Target, a DUF2786 domain-containing protein from Actinomycetota: MSSQRERIQSLLSLAQHPNTPQAEAETALAMASKLMQKHGLNETDIADVPNEDVSIVSETVVVTGPYRVRRVNVLYVIAKMHSCASYRAFDSHDGCVLVIYGRPADIFATRTLFAAADALGARLLPRGSRSWRVSWWSGFQSGIEESLSGARKEFISETQGAGLVLADRMKRATDTMYASAPPLRGGTYYSDTSSGAHASGRNAGRGFGASGRSFTSGVRGELQ

Starting design, a 63-residue minibinder: DIIGYYVSESLEKKIERKIKKLLKKGKTPKQIIEILLEEVADEVGGEKEAIEVMEEILEKLLS

Predicted structure:
């Protein structure tokens, strides 16, 4: 399974490389998405998945570059949809951080899916003012959240007991986060938009979110 | 949805220095928030977060 992770990471690196031709980048993203979905579906059947996948760990993900503050909110939404608790950490340096608490498999799915979403967002981001492009990323976040939330609700409605399993994972992650996090401010993320930019981003995010349903990995195994 | 966030001491000091400069120029707290809103929002996650952080700093400096 480490070779599957390495293969996914290589495909995402290829897709993110600025010199990769568009068609090749799209193919690499499609392959990475398929492998992430397959990896997630087989997680509980794989011998090298640690028994401690039920234990909560923490990882940090650094987001750098343009629009990093908005892009970290995309990461947050993906983490939430994979039963991870998280908080944003902001610093004066050129990076911002999401500190993520969850099962190792949930964090892996989150990081992997975010890398794909971030690469796609960077490719689709239209030219425009900074304000317009900030609104576009906000829409992208909303579209991903809408699509993943819908797919998660559908999975729960179709799978007896899944809601309790996912709620338990989230509660354990949340409890662990608050036990170790510094005092946090309580912000709400907010979509402050020009309607055209936000709508464009939302459409892009909905398309991507429909393809990234790795949050279902391992739940059926726990119910058996 | 409520998402928790942490602002590092170095970023708080950076924002505080900008606020102090504007206070010395005679700007009111309301003017300072309006002037810095977009820049600080780009550093702390959004306009609501930016207003919250700047109000806390202003409250400290003017108390």
């Amino acid at each position: 399974m480490s070779s599957q992770r390495e293969r996914i990471q290589s495909l995402l690196s290829l897709a993110q490389h600025p010199n990769t031709p568009q068609a090749e980048a799209e193919t690499a993203l499609a392959m990475a998405s398929k492998l992430m979905q397959k990896h997630g579906l087989n997680e509980t059947d794989i011998a090298d998945v640690p028994n401690e996948d039920v234990s909560i760990v923490s990882e940090t993900v650094v987001v750098t570059g343009p629009y990093r503050v908005r892009r970290v909110n995309v990461l947050y939404v993906i983490a939430k949809m994979h039963s991870c608790a998280s908080y944003r950490a902001f610093d004066s340096h050129d990076g911002c951080v999401l500190v993520i608490y969850g099962r190792p498999a949930d964090i892996f799915a989150t990081r992997t899916l975010f890398a794909a979403a971030d690469a796609l967002g960077a490719r689709l981001l239209p030219r425009g003012s900074r304000s317009w492009r900030v609104s576009w990323w906000s829409g992208f976040q909303s579209g991903i959240e809408e699509s993943l939330s819908g797919a998660r609700k559908e999975f729960i409605s179709e799978t007896q007991g899944a809601g309790l399993v996912l709620a338990d994972r989230m509660k354990r992650a949340t409890d662990t986060m608050y036990a170790s996090a510094p005092p946090l401010r309580g912000g709400t993320y907010y979509s402050d938009t020009s309607s055209g930019a936000h709508a464009s981003g939302r459409n892009a995010g909905r398309g991507f979110g429909a393809s990234g349903r790795s949050f279902t990995s391992g739940v059926r195994g726990e119910l058996q | 949805d409520i998402i928790g966030y942490y602002v590092s001491e170095s970023l708080e000091k950076k924002i505080e220095r900008k606020i102090k400069k504007l206070l010395k120029k005679g700007k009111t707290p309301k003017q300072i928030i309006e002037i810095l809103l977009e820049e600080v929002a780009d550093e702390v996650g959004g306009e609501k977060e930016a207003i919250e952080v700047m109000e806390e700093i202003l409250e400290k400096l003017l108390s």

The site centers on two stretches of the target, S86 to S92 and P182 to Y189, with nearby helices contributing R70, Y76, K80 and R130. The binder's strand, I2 to Y6, makes backbone hydrogen bonds to both stretches, and acidic binder residues form salt bridges with target K80, R88, R130 and R185. All structures and binding effects here come from computation, not measurement. Each mutant is made from and compared with the baseline, the best design so far.

The Y5K, E47T, V53E mutant is predicted to leave the binder far less able to bind the target. In the baseline, binder Y5 lies against target R88, F90, R185 and G187, and binder V53, in helix 3, also rests on R185. Binder E47 has no steady partner on the target. Lysine at position 5 removes an aromatic ring and brings positive charge near arginines, a plausible cost. However, the mutant cannot be placed reliably on the target, and the substitutions cannot be judged separately.

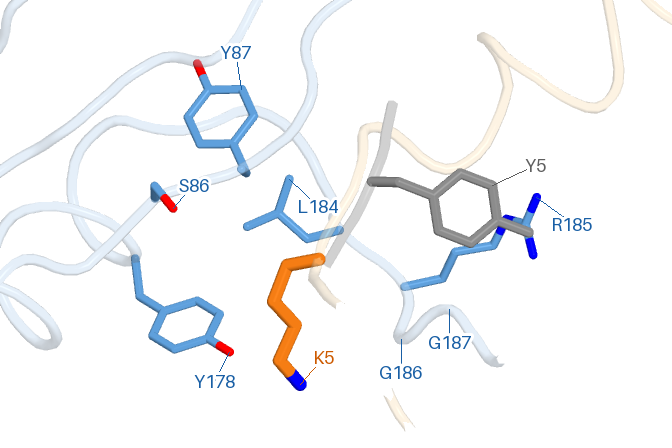
Y5K, with the old side chain in gray, the new one in orange and target residues including Y87, R185 and G187 in blue. Each close-up shows one of several predicted models, with close polar atoms joined by dashes; only those that persist from model to model count as bonds in the text.

Predicted affinity after A41E stands below that of the baseline. Binder A41, in helix 2, only grazes target V69 and R70. A glutamate might seem a natural partner for R70, but no dependable bound structure emerges to support such a pairing. The position may suit a small side chain, though its faint contacts do not establish that.

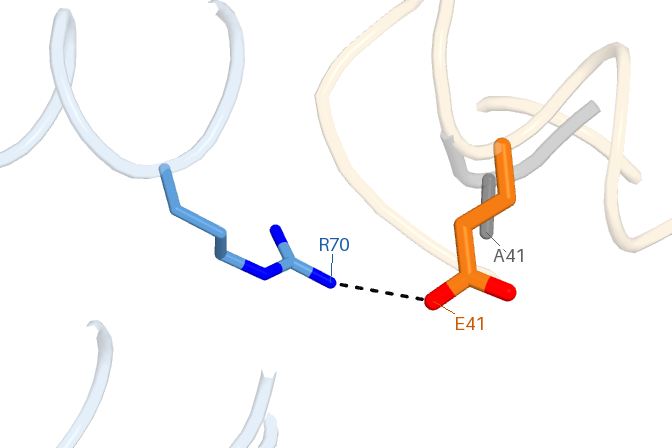
A41E beside target R70.

For I3K, S8Y and E43L together, the model expects binding to fall. Binder I3 sits against target Y76 and R88, binder S8 hydrogen-bonds to target F90 and D91 from the loop after the strand, and binder E43 just reaches target V69 and F90. The mutant's own contacts are uncertain. Lysine could be repelled by R88, and tyrosine could be too bulky to replace serine beside D91, but neither effect is isolated.

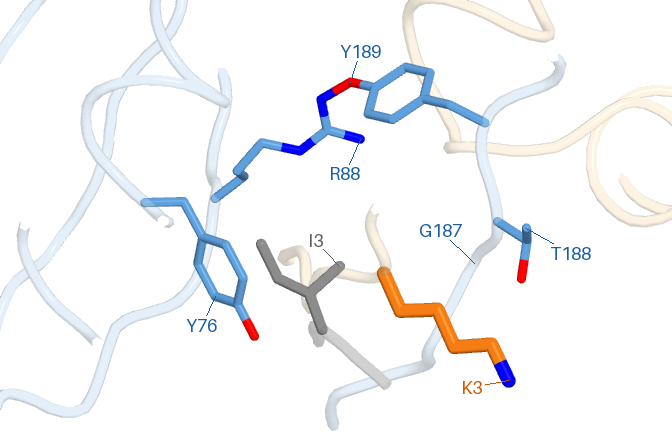
I3K with target Y76, R88 and G187 to Y189.

The pair I3F and G45V is predicted to be strongly detrimental to binding relative to the baseline. Phenylalanine keeps binder position 3 hydrophobic but changes the shape offered to target Y76 and R88. Binder G45, in the loop between helices 2 and 3, hydrogen-bonds through its backbone to target R70, and valine may resist a backbone conformation that glycine adopts easily. With no trustworthy placement of the mutant, either explanation remains possible.

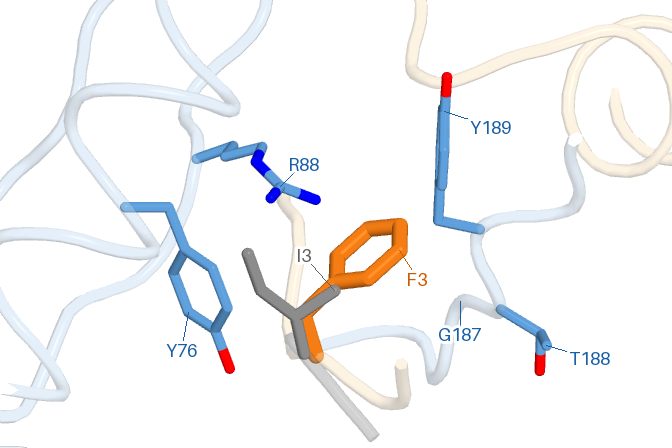
I3F with target Y76, R88 and G187 to Y189.

Given A41Y and K48R, the model would expect diminished binding. Both binder positions are peripheral in the baseline, with A41 skimming target V69 and R70, and K48, in helix 3, skimming target T188. The new contacts are unresolved. Arginine preserves the charge at 48, whereas tyrosine greatly enlarges 41. Alongside A41E, this suggests limited room at 41, although K48R may share the cost.

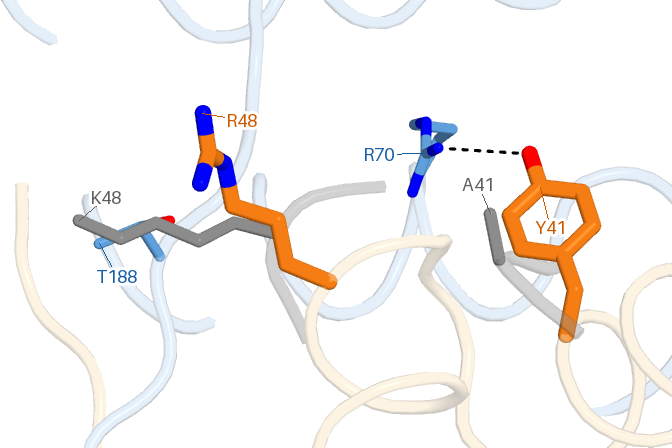
A41Y and K48R with target R70 and T188.

The K48R, E49D mutant is expected to leave the binder less able to bind the target. Binder E49, in helix 3, forms a salt bridge with target R88. Aspartate has the same charge but is one methylene shorter, so it may not reach as well. The modelled complex is too uncertain to confirm this, and K48R, common to this mutant and the previous one, cannot be cleared.

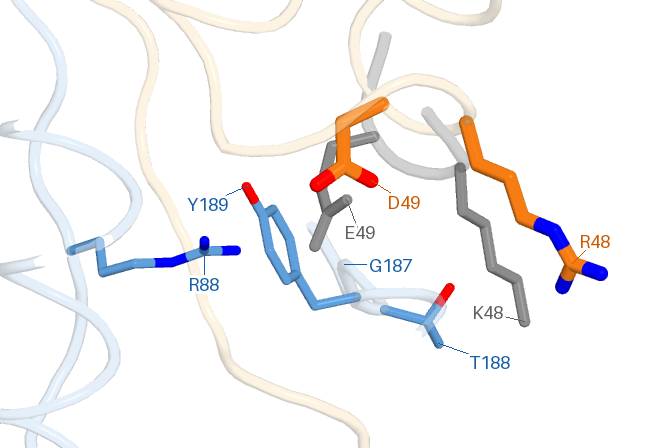
E49D and K48R with target R88 and G187 to Y189.

Computed affinity after G46K stands below that of the baseline. Binder G46 lies in the loop before helix 3 and brushes target R70. Lysine would add positive charge near that arginine and restrict the loop's backbone. Both are reasonable causes, but the model does not settle on a bound arrangement that could distinguish them.

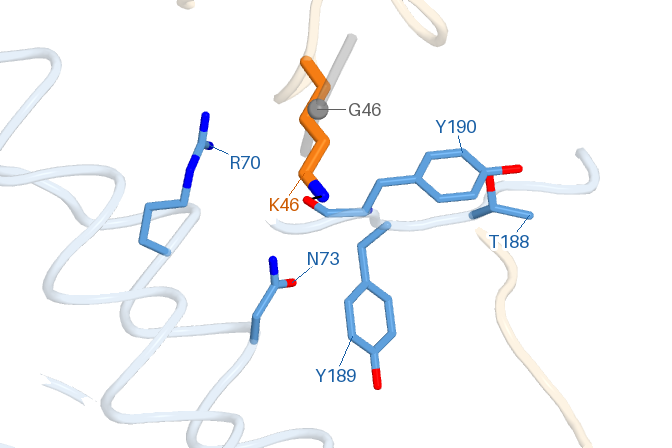
G46K with target R70, N73 and T188 to Y190.

For E56H, the model expects binding to fall. Binder E56 reaches from helix 3 to form a salt bridge with target R185. Histidine is mostly uncharged at neutral pH and cannot offer the same pairing. Its position in the complex is unclear, but because this substitution comes alone, the result suggests that the acidic side chain is useful.

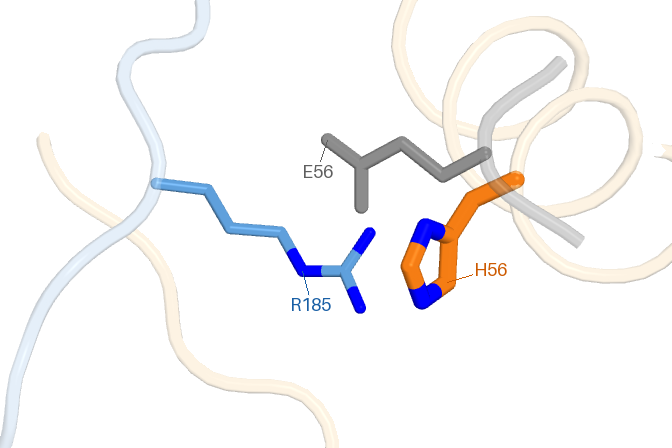
E56H beside target R185.

Relative to the baseline, D1Q with G45Y is predicted to be detrimental to binding. Binder D1 has mixed surroundings, forming a salt bridge with target K80 while lying near the like charge of target E145. Glutamine would remove both the attraction and the repulsion. No reliable pose is available for the mutant. Replacing binder G45 again accompanies a loss, consistent with a need for glycine near target R70, though neither replacement is tested alone.

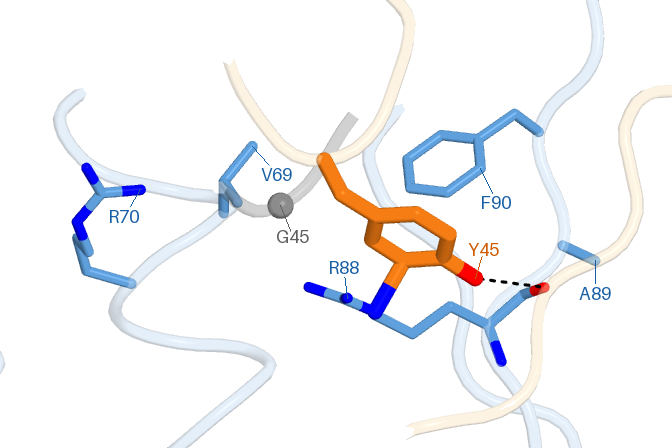
G45Y with target V69, R70 and R88 to F90.

Given Y6V and K48H, the model would expect improved binding. Binder Y6 lies against target Y87, A89 and P182. Valine keeps the A89 contact and the backbone hydrogen bonds to target R88 and F90, and its beta-branched shape generally favors a strand. Binder H48, like the lysine before it, only grazes target T188, while binder D1 gains a hydrogen bond to target Y76. A steadier strand could explain the gain, but the credit cannot be divided. Both substitutions enter the baseline.

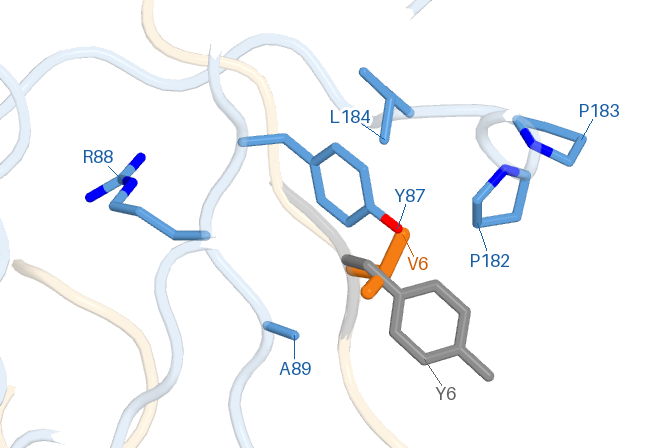
Y6V with target Y87 to A89 and P182 to L184.

The G4P mutant is predicted to leave the binder better able to bind the target. Binder G4 offers only a backbone hydrogen bond to target R88. Proline keeps that bond and adds packing against target Y76, Y87 and L184. Nearby, binder V6 now meets Y87, and the hydrogen bond to Y76 passes from binder D1 to the backbone of I2. Proline often disrupts strands because it lacks an amide hydrogen, but its carbonyl can still accept a hydrogen bond, and here its ring appears to fill a hydrophobic gap. G4P joins the baseline.

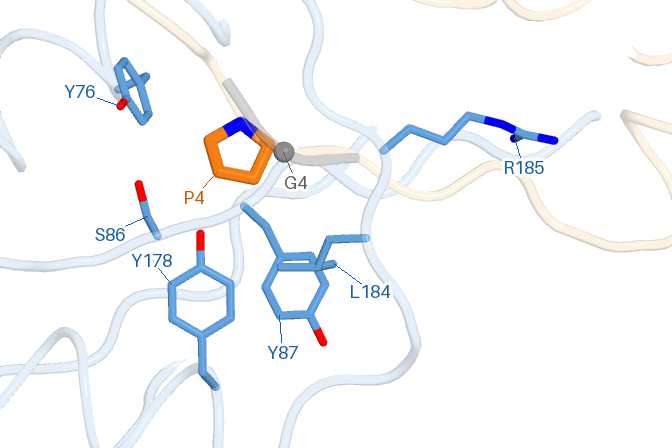
G4P with target residues including Y76, Y87 and L184.

Modelled affinity after L11F, E12R and A41M stands far below that of the baseline. In helix 1, binder L11 nestles against target F90, D91 and S92, and binder E12 forms a salt bridge with target R185. In this baseline, the backbone of binder A41 hydrogen-bonds to target R70. The mutant has no credible docked position, so causes are conjectural. Phenylalanine may crowd its neighbors, arginine may repel R185, and position 41 is once more enlarged.

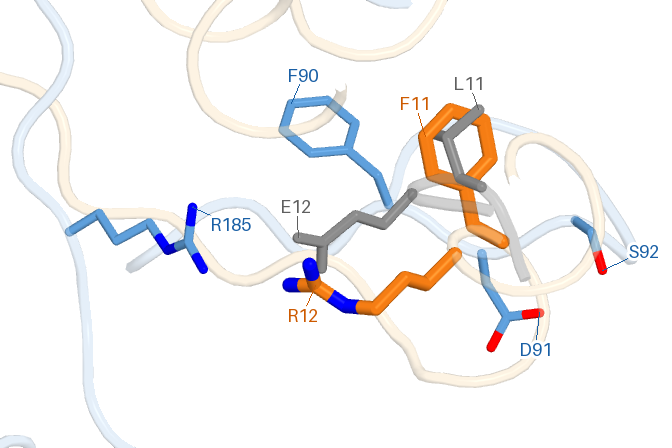
L11F and E12R with target F90, D91, S92 and R185.

For V6Y and H48K, which restore the starting residues while keeping P4, the model expects binding to fall. In the baseline, binder V6 contacts target Y87, A89 and L184. Tyrosine retains Y87 and the backbone bonds but trades the others for target P182. Binder H48 by now rests on target G187 and T188 and hydrogen-bonds to the T188 backbone, whereas lysine lies against target Y190. Also lost are the hydrogen bond from binder I2 to target Y76, the salt bridge from binder D42 to target R70, and the packing of binder E49 on target R88. Valine and histidine seem to seat the binder better, though again they are tested only as a pair. Both stay.

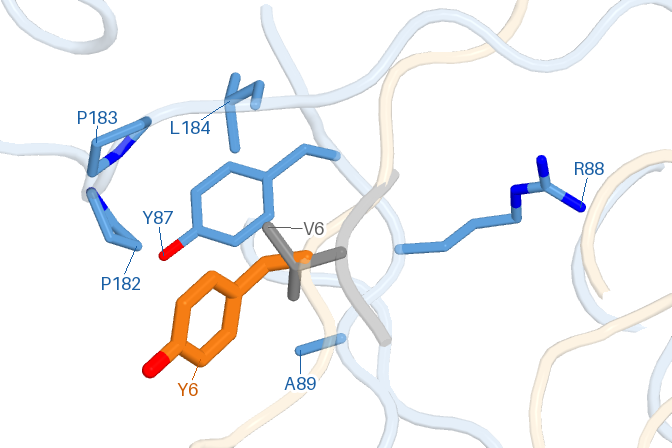
V6Y with target Y87 to A89 and P182 to L184.

E52L is predicted to be strongly detrimental to binding relative to the baseline. Binder E52, in helix 3, makes only glancing contact with target R185, G186 and G187, and the leucine mutant cannot be positioned with confidence. These contacts do not explain so large a loss. Longer-range attraction between the glutamate and R185 is one possibility.

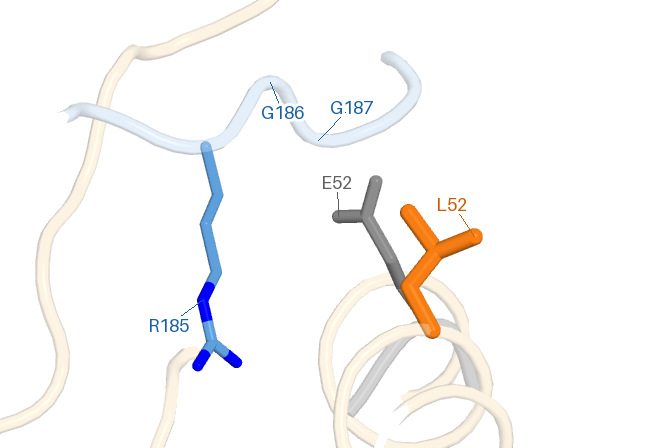
E52L with target R185, G186 and G187.

Given E12M, I32V and E43L, the model would expect improved binding. Binder M12 gives up the salt bridge with target R185 and barely reaches that residue. In helix 2, binder position 32 has no steady target contact before or after, and position 43 stays at the fringe of target V69 and F90. Binder I3 also loses packing on target Y189. The contacts do not account for the gain, although leucine may suit its nonpolar neighbors better than glutamate does. The result does suggest that the E12 salt bridge is dispensable, and that the earlier loss involving E43L owes more to I3K or S8Y. All three substitutions are kept.

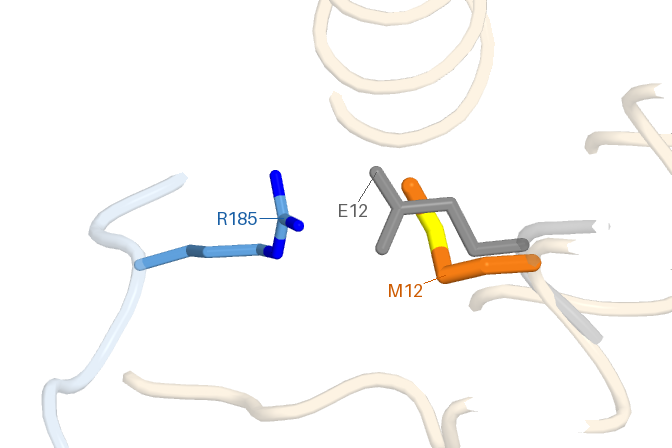
E12M beside target R185.

The best design overall carries G4P, Y6V, E12M, I32V, E43L and K48H, and is predicted to bind far better than the start: DIIPYVVSESLMKKIERKIKKLLKKGKTPKQVIEILLEEVADLVGGEHEAIEVMEEILEKLLS

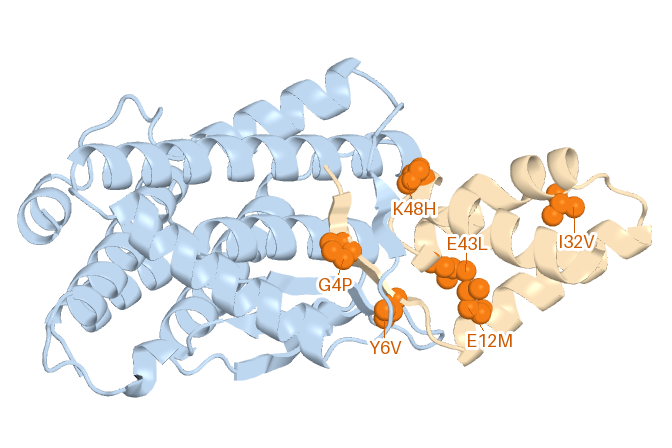
The final complex, with the target in pale blue, the binder in pale orange and side chains that differ from the start as orange spheres.

Against this target, the predictions favor a binder strand whose backbone pairs with target R88 and F90 on one side and target R185 and G187 on the other. Its side chains are best hydrophobic and closely fitted: isoleucine at 3 against target Y76 and R88, proline at 4 against target Y76, Y87 and L184, tyrosine at 5 across target R88, F90 and R185, and compact valine at 6. Proline is the only gain isolated by a single substitution. Valine is favored together with histidine at 48, which engages target G187 and T188. Past the strand, the best design keeps small polar S8 and S10 and aliphatic L11 along target F90 to S92.

Around that core, the predictions favor acidic binder residues facing the target's arginines. Support is clearest for E52 and E56 near target R185, weaker for E49 at target R88, and only structural for D42 at target R70 and R130. Not every acid is needed, since the best design has nonpolar residues at 12 and 43. The predictions disfavor adding positive charge at binder positions 3, 5, 12 or 46, enlarging A41, and replacing loop glycines G45 or G46, although among these only A41E and G46K are tested alone.